# A nanobody against a helical face of a DUF4404 protein

An arginine sits between two acidic residues on one helix of this target, a DUF4404 family protein from Chloroflexota. More acidic side chains lie to one side of it, and a hydrophobic patch lies to the other. All structures and binding outcomes here are computed, and none comes from an experiment.

Target sequence: MAPEPLKKLQQEIEKTQASNDEQAASMADLRDHIQRAIDEPENAPGLLEALRDSFAQFQADHPQLAAAIQSAVDFLAESGV

Starting nanobody: QVQLQESGGGLVQAGGSLRLSCAASGSLSDFNRMGWYRQAPGKEREFVATILSSGRTNYADSVKGRFTISRDNAKNTVYLQMNSLKPEDTAVYYCAVRDYYDDDIFGYTEYWGQGTQVTVSS

Here is the predicted structure of the unmutated complex.
């Protein structure tokens, strides 16, 4: 059972159409890191790194995805990551 | 202040190789991103590749399998090995560094180089 913020982030990624190649690469990378962190909690620091690096490029034209990224970061911080 | 110096650009025939380097002067935080972007005449600047201080990489689809980004954290230097070059790779290549803050999880300062010309002739 995936944590709700990570599940919501997965859903937002699926709904979002990348505006450029950098966003497309970031979305593919996030999908992989989210799944790894769900499968193995020791992968959570790698997910946090990916979330931090991707936020800025979605903030302006994909605010719902950016909000989901923020919520996932907040969840990881509360979990001790 | 961080300053970036690119080198390694030039003229090369299609199928050839070049290696770009970009050295960052000054101090970077433990979490930072280095990358390469390019701009061809009459086009917008486009993403080529990025590498985080952890070693994690991302590539544009158009360069996957041909270009390799790497970094030397001790020298604060990022490299782009460009193989199997095509005329479509002709552009000014820019180095960029994103230096993330410790106390603001999404905050960063971003630095850009002056660019280095890569010309691939047929």
């Amino acid at each position: 059972m995936a944590p709700e913020p990570l599940k919501k982030l997965q859903q937002e990624i699926e709904k979002t159409q990348a505006s450029n190649d950098e966003q497309a690469a970031s979305m593919a990378d996030l999908r992989d890191h989210i799944q790894r962190a769900i499968d193995e909690p020791e992968n959570a620091p790698g997910l946090l790194e990916a979330l931090r690096d991707s936020f800025a490029q979605f903030q302006a034209d994909h605010p719902q995805l950016a909000a989901a990224i923020q919520s996932a970061v907040d969840f990881l911080a509360e979990s001790g990551v | 202040q961080v300053q970036l110096q690119e080198s390694g650009g030039g003229l090369v025939q299609a199928g050839g190789s070049l290696r770009l380097s970009c050295a960052a002067s000054g101090s970077l935080s433990d979490f930072n991103r280095m990358g390469w972007y390019r701009q061809a005449p009459g086009k917008e600047r486009e993403f080529v590749a990025t590498i985080l201080s952890s070693g994690r990489t991302n590539y544009a689809d158009s360069v996957k399998g041909r270009f390799t980004i790497s970094r030397d954290n001790a020298k604060n230097t990022v490299y782009l090995q460009m193989n199997s070059l095509k005329p479509e790779d002709t552009a000014v290549y820019y180095c960029a560094v994103r230096d993330y803050y410790d106390d603001d999880i999404f905050g960063y300062t971003e630095y850009w180089g002056q660019g280095t010309q890569v010309t691939v002739s047929s």

Numbering is sequential along each chain, without an antibody scheme. The nanobody's CDR3 gathers around that arginine, the target's R52, while CDR2 faces the target's D29 and E49. Each candidate mutates the baseline, the best nanobody so far, which begins as the starting design.

## F31->D + Y100->T

Where does F31->D + Y100->T stand against the baseline? Far behind in predicted binding. The binder's F31 packs against the target's E49 and R52, and its Y100 lies against R52 and D53, hydrogen bonding to both. The small replacements only graze R52, so losing the rings is a likely cost.

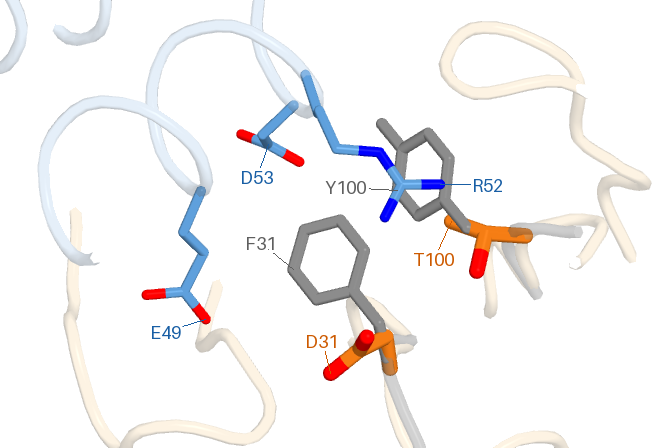
Y100->T and F31->D near the target's E49, R52 and D53, with old side chains gray, new ones orange and target residues blue. In every panel, a dashed line is a polar contact in that particular model; the text counts only contacts that most of the models share.

## R33->Y + S54->H

Does R33->Y + S54->H compromise binding? Yes, the predicted loss is large. The binder's R33 forms salt bridges with the target's E22 and D53, whereas neutral tyrosine only packs on D53. Histidine keeps serine's hydrogen bond to the target's E49. The missing charge is the likelier problem, even though the binder's R98 now pairs with D53.

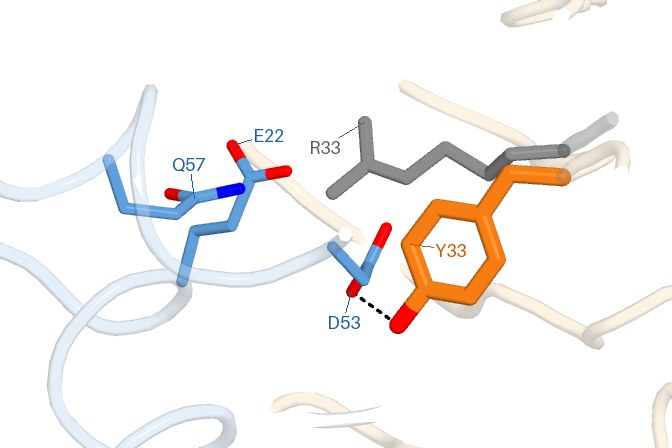
R33->Y with the target's E22, D53 and Q57.

## F31->L + R56->H

Is F31->L + R56->H predicted to strengthen or weaken binding? To weaken it greatly. Leucine retains the packing on the target's E49 and R52, and histidine trades a salt bridge to the target's D29 for a hydrogen bond. The binder's Y100 also loses its bonds to the target backbone, hinting at a shifted fit.

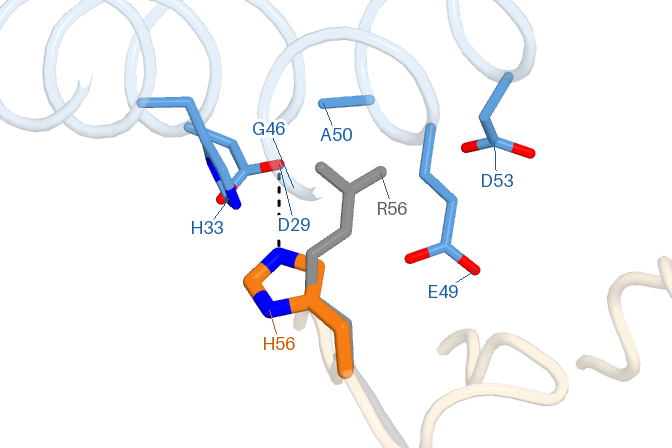
R56->H with the target's D29, H33 and A50.

## L52->F + F106->Y

Is L52->F + F106->Y an improvement? No, it is a big predicted step backward. Phenylalanine at 52 keeps the target's D53 but loses E49. The binder's F106 spans the target's R52, F55, I69, Q70 and V73. Tyrosine gains hydrogen bonds to Q70 and D74 but leaves R52 and I69, so its hydroxyl may draw the ring out of place.

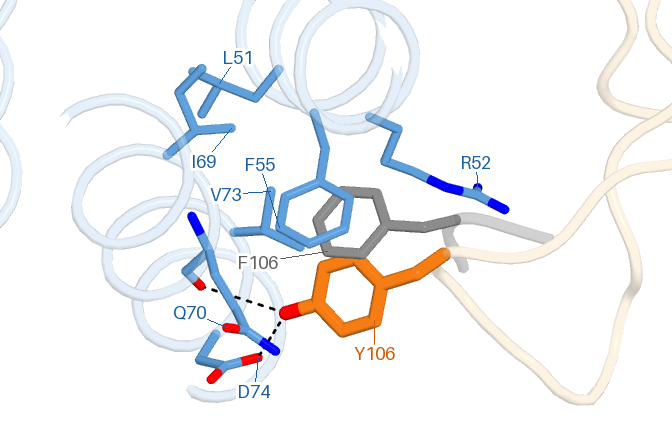
F106->Y among the target's R52, F55, Q70, V73 and D74.

## L52->N + N58->S

Does L52->N + N58->S make the nanobody stick better? No, predicted binding gets worse. Asparagine hardly reaches the target's E49 and D53, where leucine packs, and serine gives up contact with the target's D29. Both changes appear to thin out CDR2's packing.

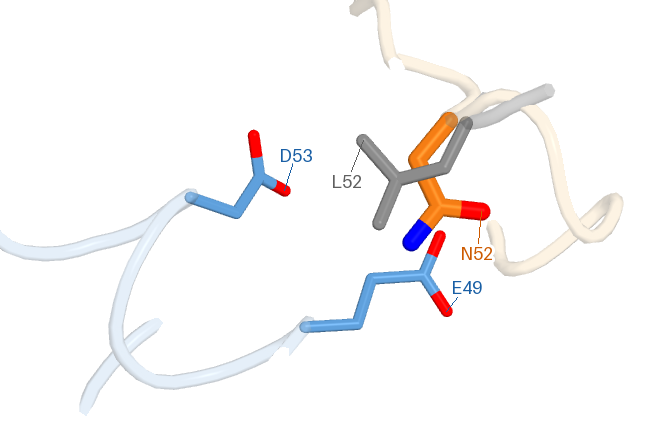
L52->N beside the target's E49 and D53.

## F31->L + F106->S

How does F31->L + F106->S bind compared with the baseline? Much more weakly, in the model. Leucine again reaches the target's E49 and R52, but serine retains only the target's F55 from F106's broad footprint. A small polar group probably leaves the hydrophobic patch poorly covered.

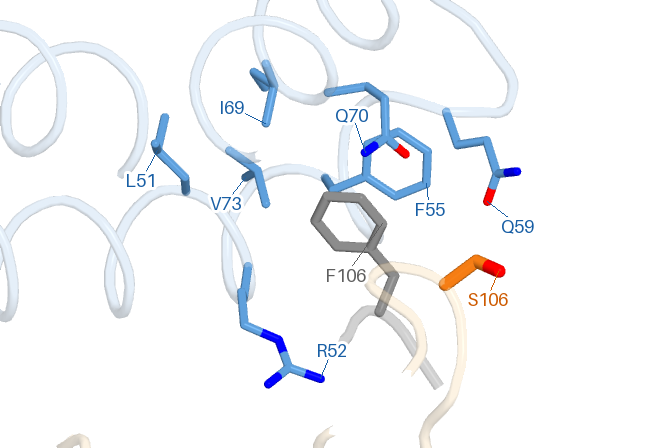
F106->S near the target's R52, F55, I69 and V73.

## Y100->D + F106->Y

Where does Y100->D + F106->Y land relative to the baseline? Far behind in the predictions, with no reliable bound arrangement from which to read contacts. Aspartate would replace a hydrogen-bonding ring with negative charge beside the target's D53, a plausible source of repulsion.

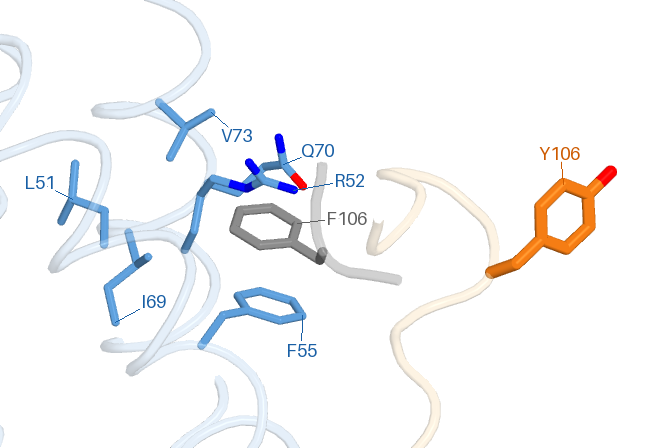
F106->Y, laid onto the earlier design's pose, with the target's R52, F55 and V73.

## I105->V + F106->M

Does I105->V + F106->M hurt binding? Yes, severely, according to the model. Valine keeps the backbone hydrogen bond to the target's R52 but loses V73. Methionine touches the target's F55, Q70 and V73 while missing R52 and I69, suggesting that a flexible chain substitutes poorly for a flat ring.

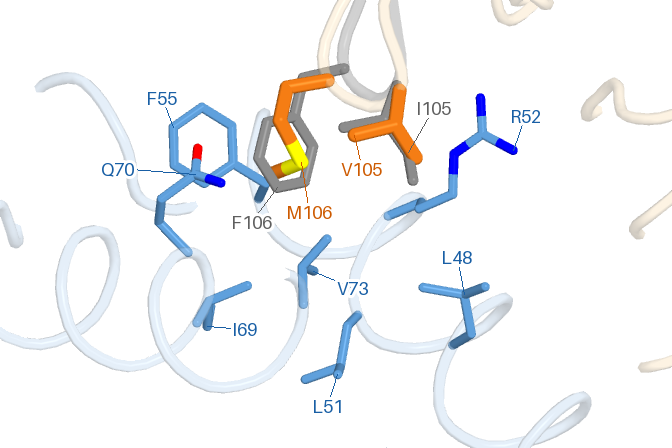
F106->M and I105->V with the target's R52, F55 and V73.

## S54->P + F106->I

Should S54->P + F106->I strengthen or weaken binding? It is predicted to weaken it sharply. Proline has no hydroxyl to bond with the target's E49. Isoleucine, like methionine, misses the target's R52 and I69, so hydrophobicity alone may not be enough at 106.

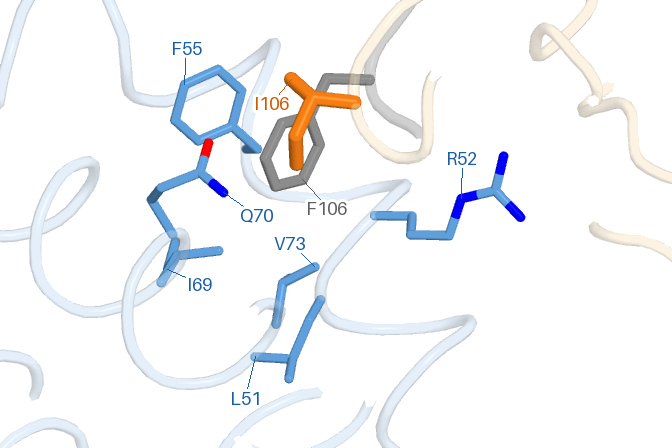
F106->I among the target's R52, F55, I69 and V73.

## R98->Y + I105->P

Does R98->Y + I105->P improve on the baseline? No, it is a major computed setback. The binder's R98 hydrogen bonds to the backbone of the target's D53, while tyrosine finds no lasting partner. Proline preserves isoleucine's contacts, but the neighboring F106 slips off the target's R52 and I69. Either mutation could be responsible.

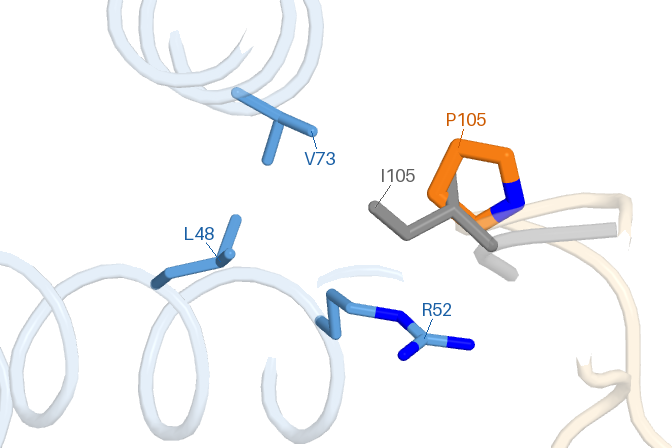
I105->P with the target's L48, R52 and V73.

## R56->S + I105->T

Does R56->S + I105->T help the nanobody hold on? Yes, predicted binding improves. Serine gives up the salt bridge to the target's D29 and just brushes D29 and H33. Threonine keeps its packing and backbone bond with the target's R52 but loses V73. These contacts do not explain the gain. Both mutations join the baseline.

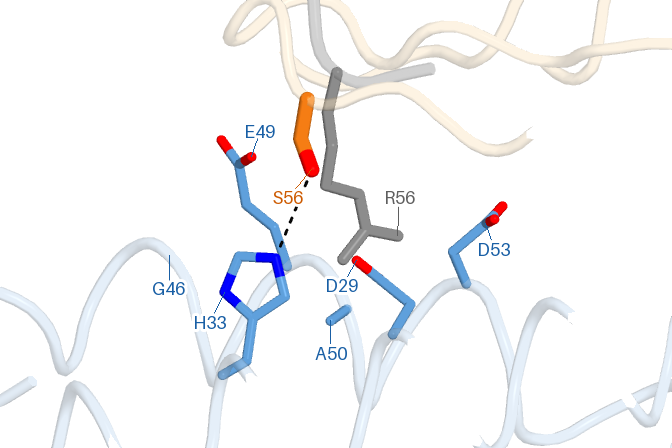
R56->S near the target's D29, H33 and A50.

## F31->W + Y108->R

How does F31->W + Y108->R compare with the baseline? Its predicted binding is far weaker, and the model cannot place it confidently. Tryptophan may be too bulky against the target's E49 and R52, while arginine puts a charge where a ring rested on the target's A56.

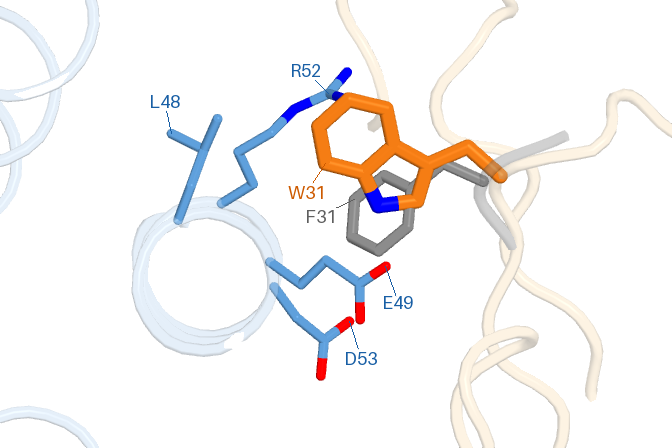
F31->W, laid onto the earlier design's pose, with the target's E49 and R52.

## L52->F + S54->R

Where does L52->F + S54->R stand? Far behind the baseline in computed binding. Arginine gains a salt bridge to the target's E49, but phenylalanine again loses that residue and packs only on the target's D53. The added charge pair does not rescue the candidate, perhaps because the larger side chains fit poorly.

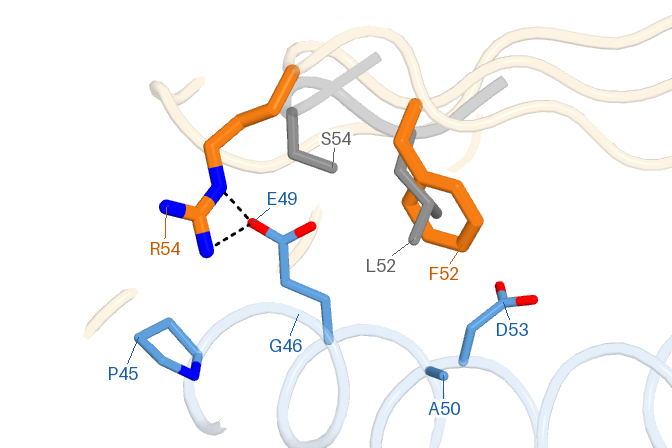
L52->F and S54->R with the target's E49, A50 and D53.

## D104->E + T105->V

Does D104->E + T105->V compromise binding? No, it roughly matches the baseline in the predictions. Either acid at 104 only skims the target's R52. Valine keeps the backbone bond to R52 and adds packing on the target's V73, without a clear benefit. The baseline stays as it is.

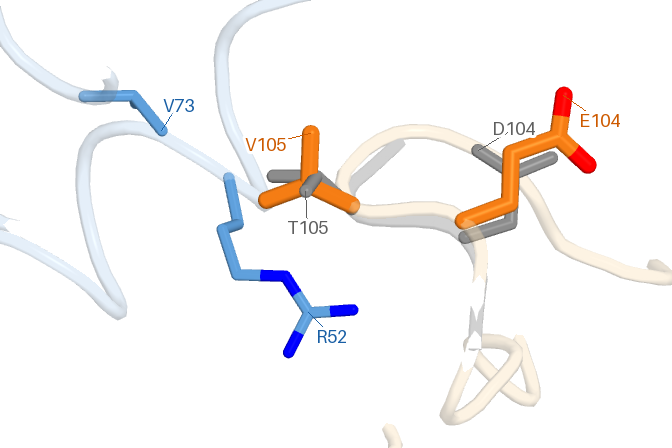
T105->V and D104->E beside the target's R52 and V73.

## S56->N + Y108->F

Is S56->N + Y108->F expected to strengthen or weaken binding? To strengthen it. Asparagine hydrogen bonds to the target's D29 and H33, which serine scarcely reaches, and phenylalanine packs on the target's A56 just as tyrosine does. The new bonds are a plausible explanation, though neither mutation is tested alone. Both carry forward.

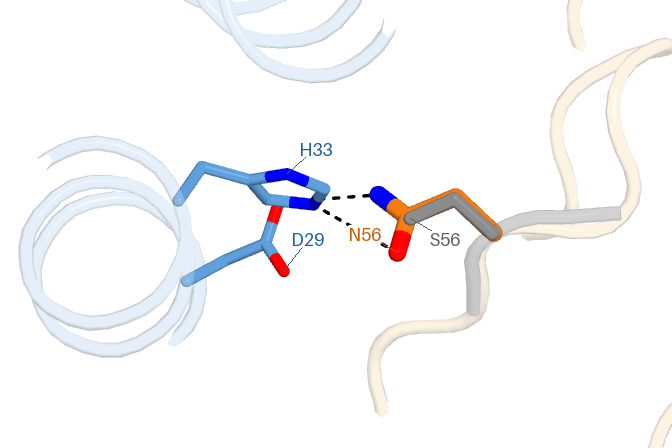
S56->N with the target's D29 and H33.

## L52->P + D104->L

Is L52->P + D104->L an improvement? No, predicted binding drops steeply, and no dependable complex emerges. Proline removes the leucine that packs on the target's E49 and D53 and could distort CDR2. The other mutation removes a negative charge near the target's R52.

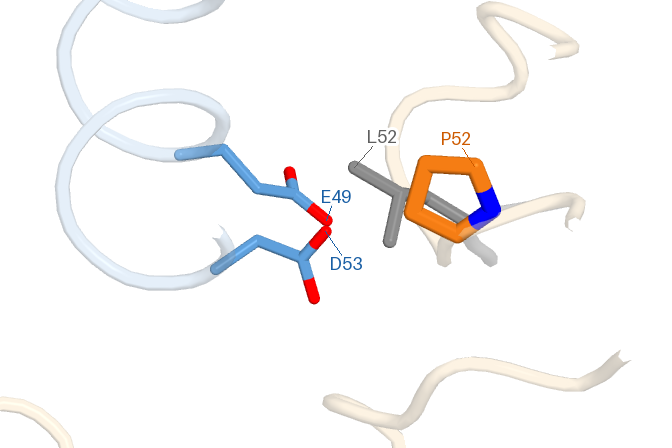
L52->P near the target's E49 and D53.

## N56->F + F106->L

Does N56->F + F106->L make the nanobody stick better? No, modelled binding is much worse and its placement is uncertain. Phenylalanine cannot make asparagine's hydrogen bonds to the target's D29 and H33, and leucine removes the ring covering the target's F55 and V73. Both could contribute.

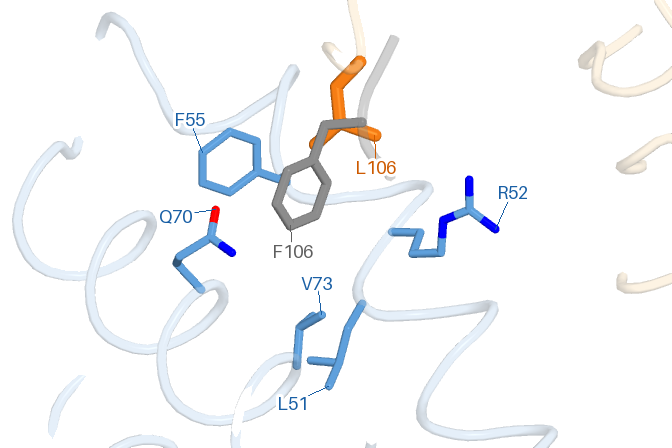
F106->L with the target's R52, F55, Q70 and V73.

## N56->Y + R98->L

How does N56->Y + R98->L bind relative to the baseline? Far more weakly by prediction, with no convincing docked structure. In this baseline, the binder's R98 makes both a backbone hydrogen bond and a salt bridge with the target's D53. Leucine can supply neither, and tyrosine may crowd the target's D29 and H33.

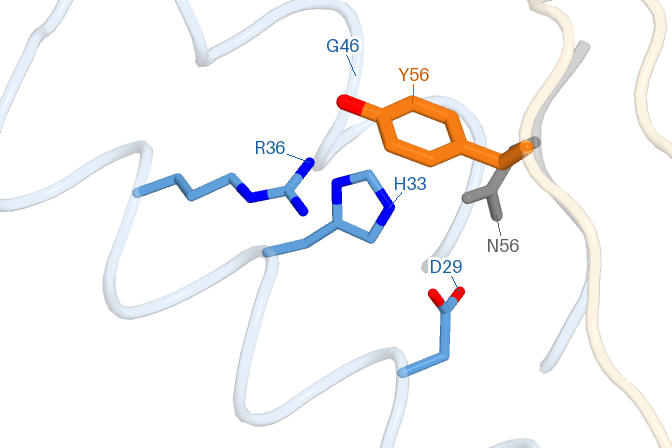
N56->Y, laid onto the earlier design's pose, with the target's D29, H33 and R36.

## S54->T + Y100->S

Where does S54->T + Y100->S fall against the baseline? Far behind in predicted binding. Threonine keeps the bond to the target's E49 and adds contact, but serine at 100 hardly meets the target's R52. The binder's Y101 also loses its backbone bond to R52, and its R98 loses the salt bridge to D53. The tyrosine seems to support this whole network.

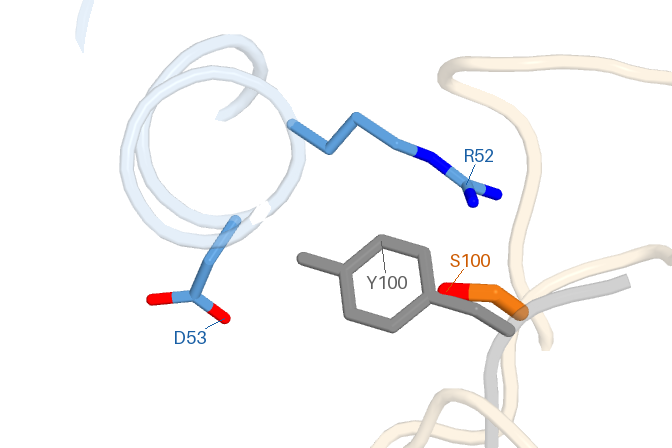
Y100->S beside the target's R52 and D53.

## What this target wants from a binder

The best design carries R56->N + I105->T + Y108->F. It is predicted to bind better than the start, with a confidently modelled interface.

Final nanobody: QVQLQESGGGLVQAGGSLRLSCAASGSLSDFNRMGWYRQAPGKEREFVATILSSGNTNYADSVKGRFTISRDNAKNTVYLQMNSLKPEDTAVYYCAVRDYYDDDTFGFTEYWGQGTQVTVSS

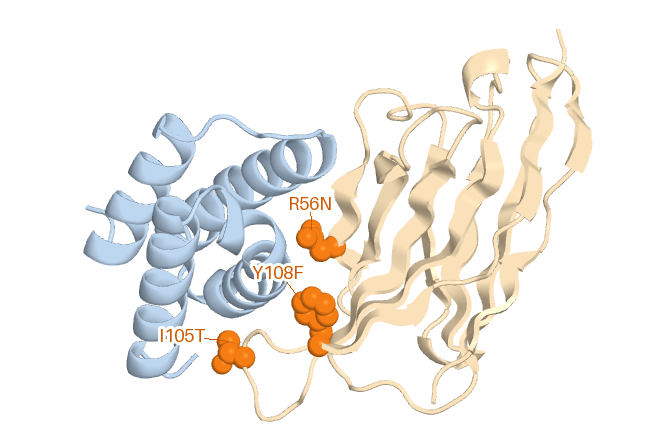
The final complex, with the target pale blue, the binder pale orange and side chains that differ from the start as orange spheres.

Because mutations come in pairs, each position's preference is an inference. The predictions favor surrounding the target's R52 with the binder's aromatic F31, Y100 and F106, backed by main-chain hydrogen bonds from Y101 and T105. Y100 also bonds to the target's D53, and F106 extends over the target's F55 and V73. Binder position 105 accepts threonine or valine, and phenylalanine suits 108, against the target's A56.

Along the acidic stretch, the predictions favor the binder's R33 and R98 for the target's E22 and D53, leucine at 52 for packing, and serine at 54 for the target's E49. A compact polar residue works at binder position 56, best of all an asparagine reaching the target's D29 and H33. The framework's Y37 and F47, never varied, cover the area around the target's E22.

The predictions disfavor replacing the binder's rings at 31, 100 or 106, removing its arginines at 33 or 98, putting rings at 52 or 56, and introducing prolines. Even a new salt bridge or hydrogen bond offers no assurance of better predicted binding when existing packing is lost.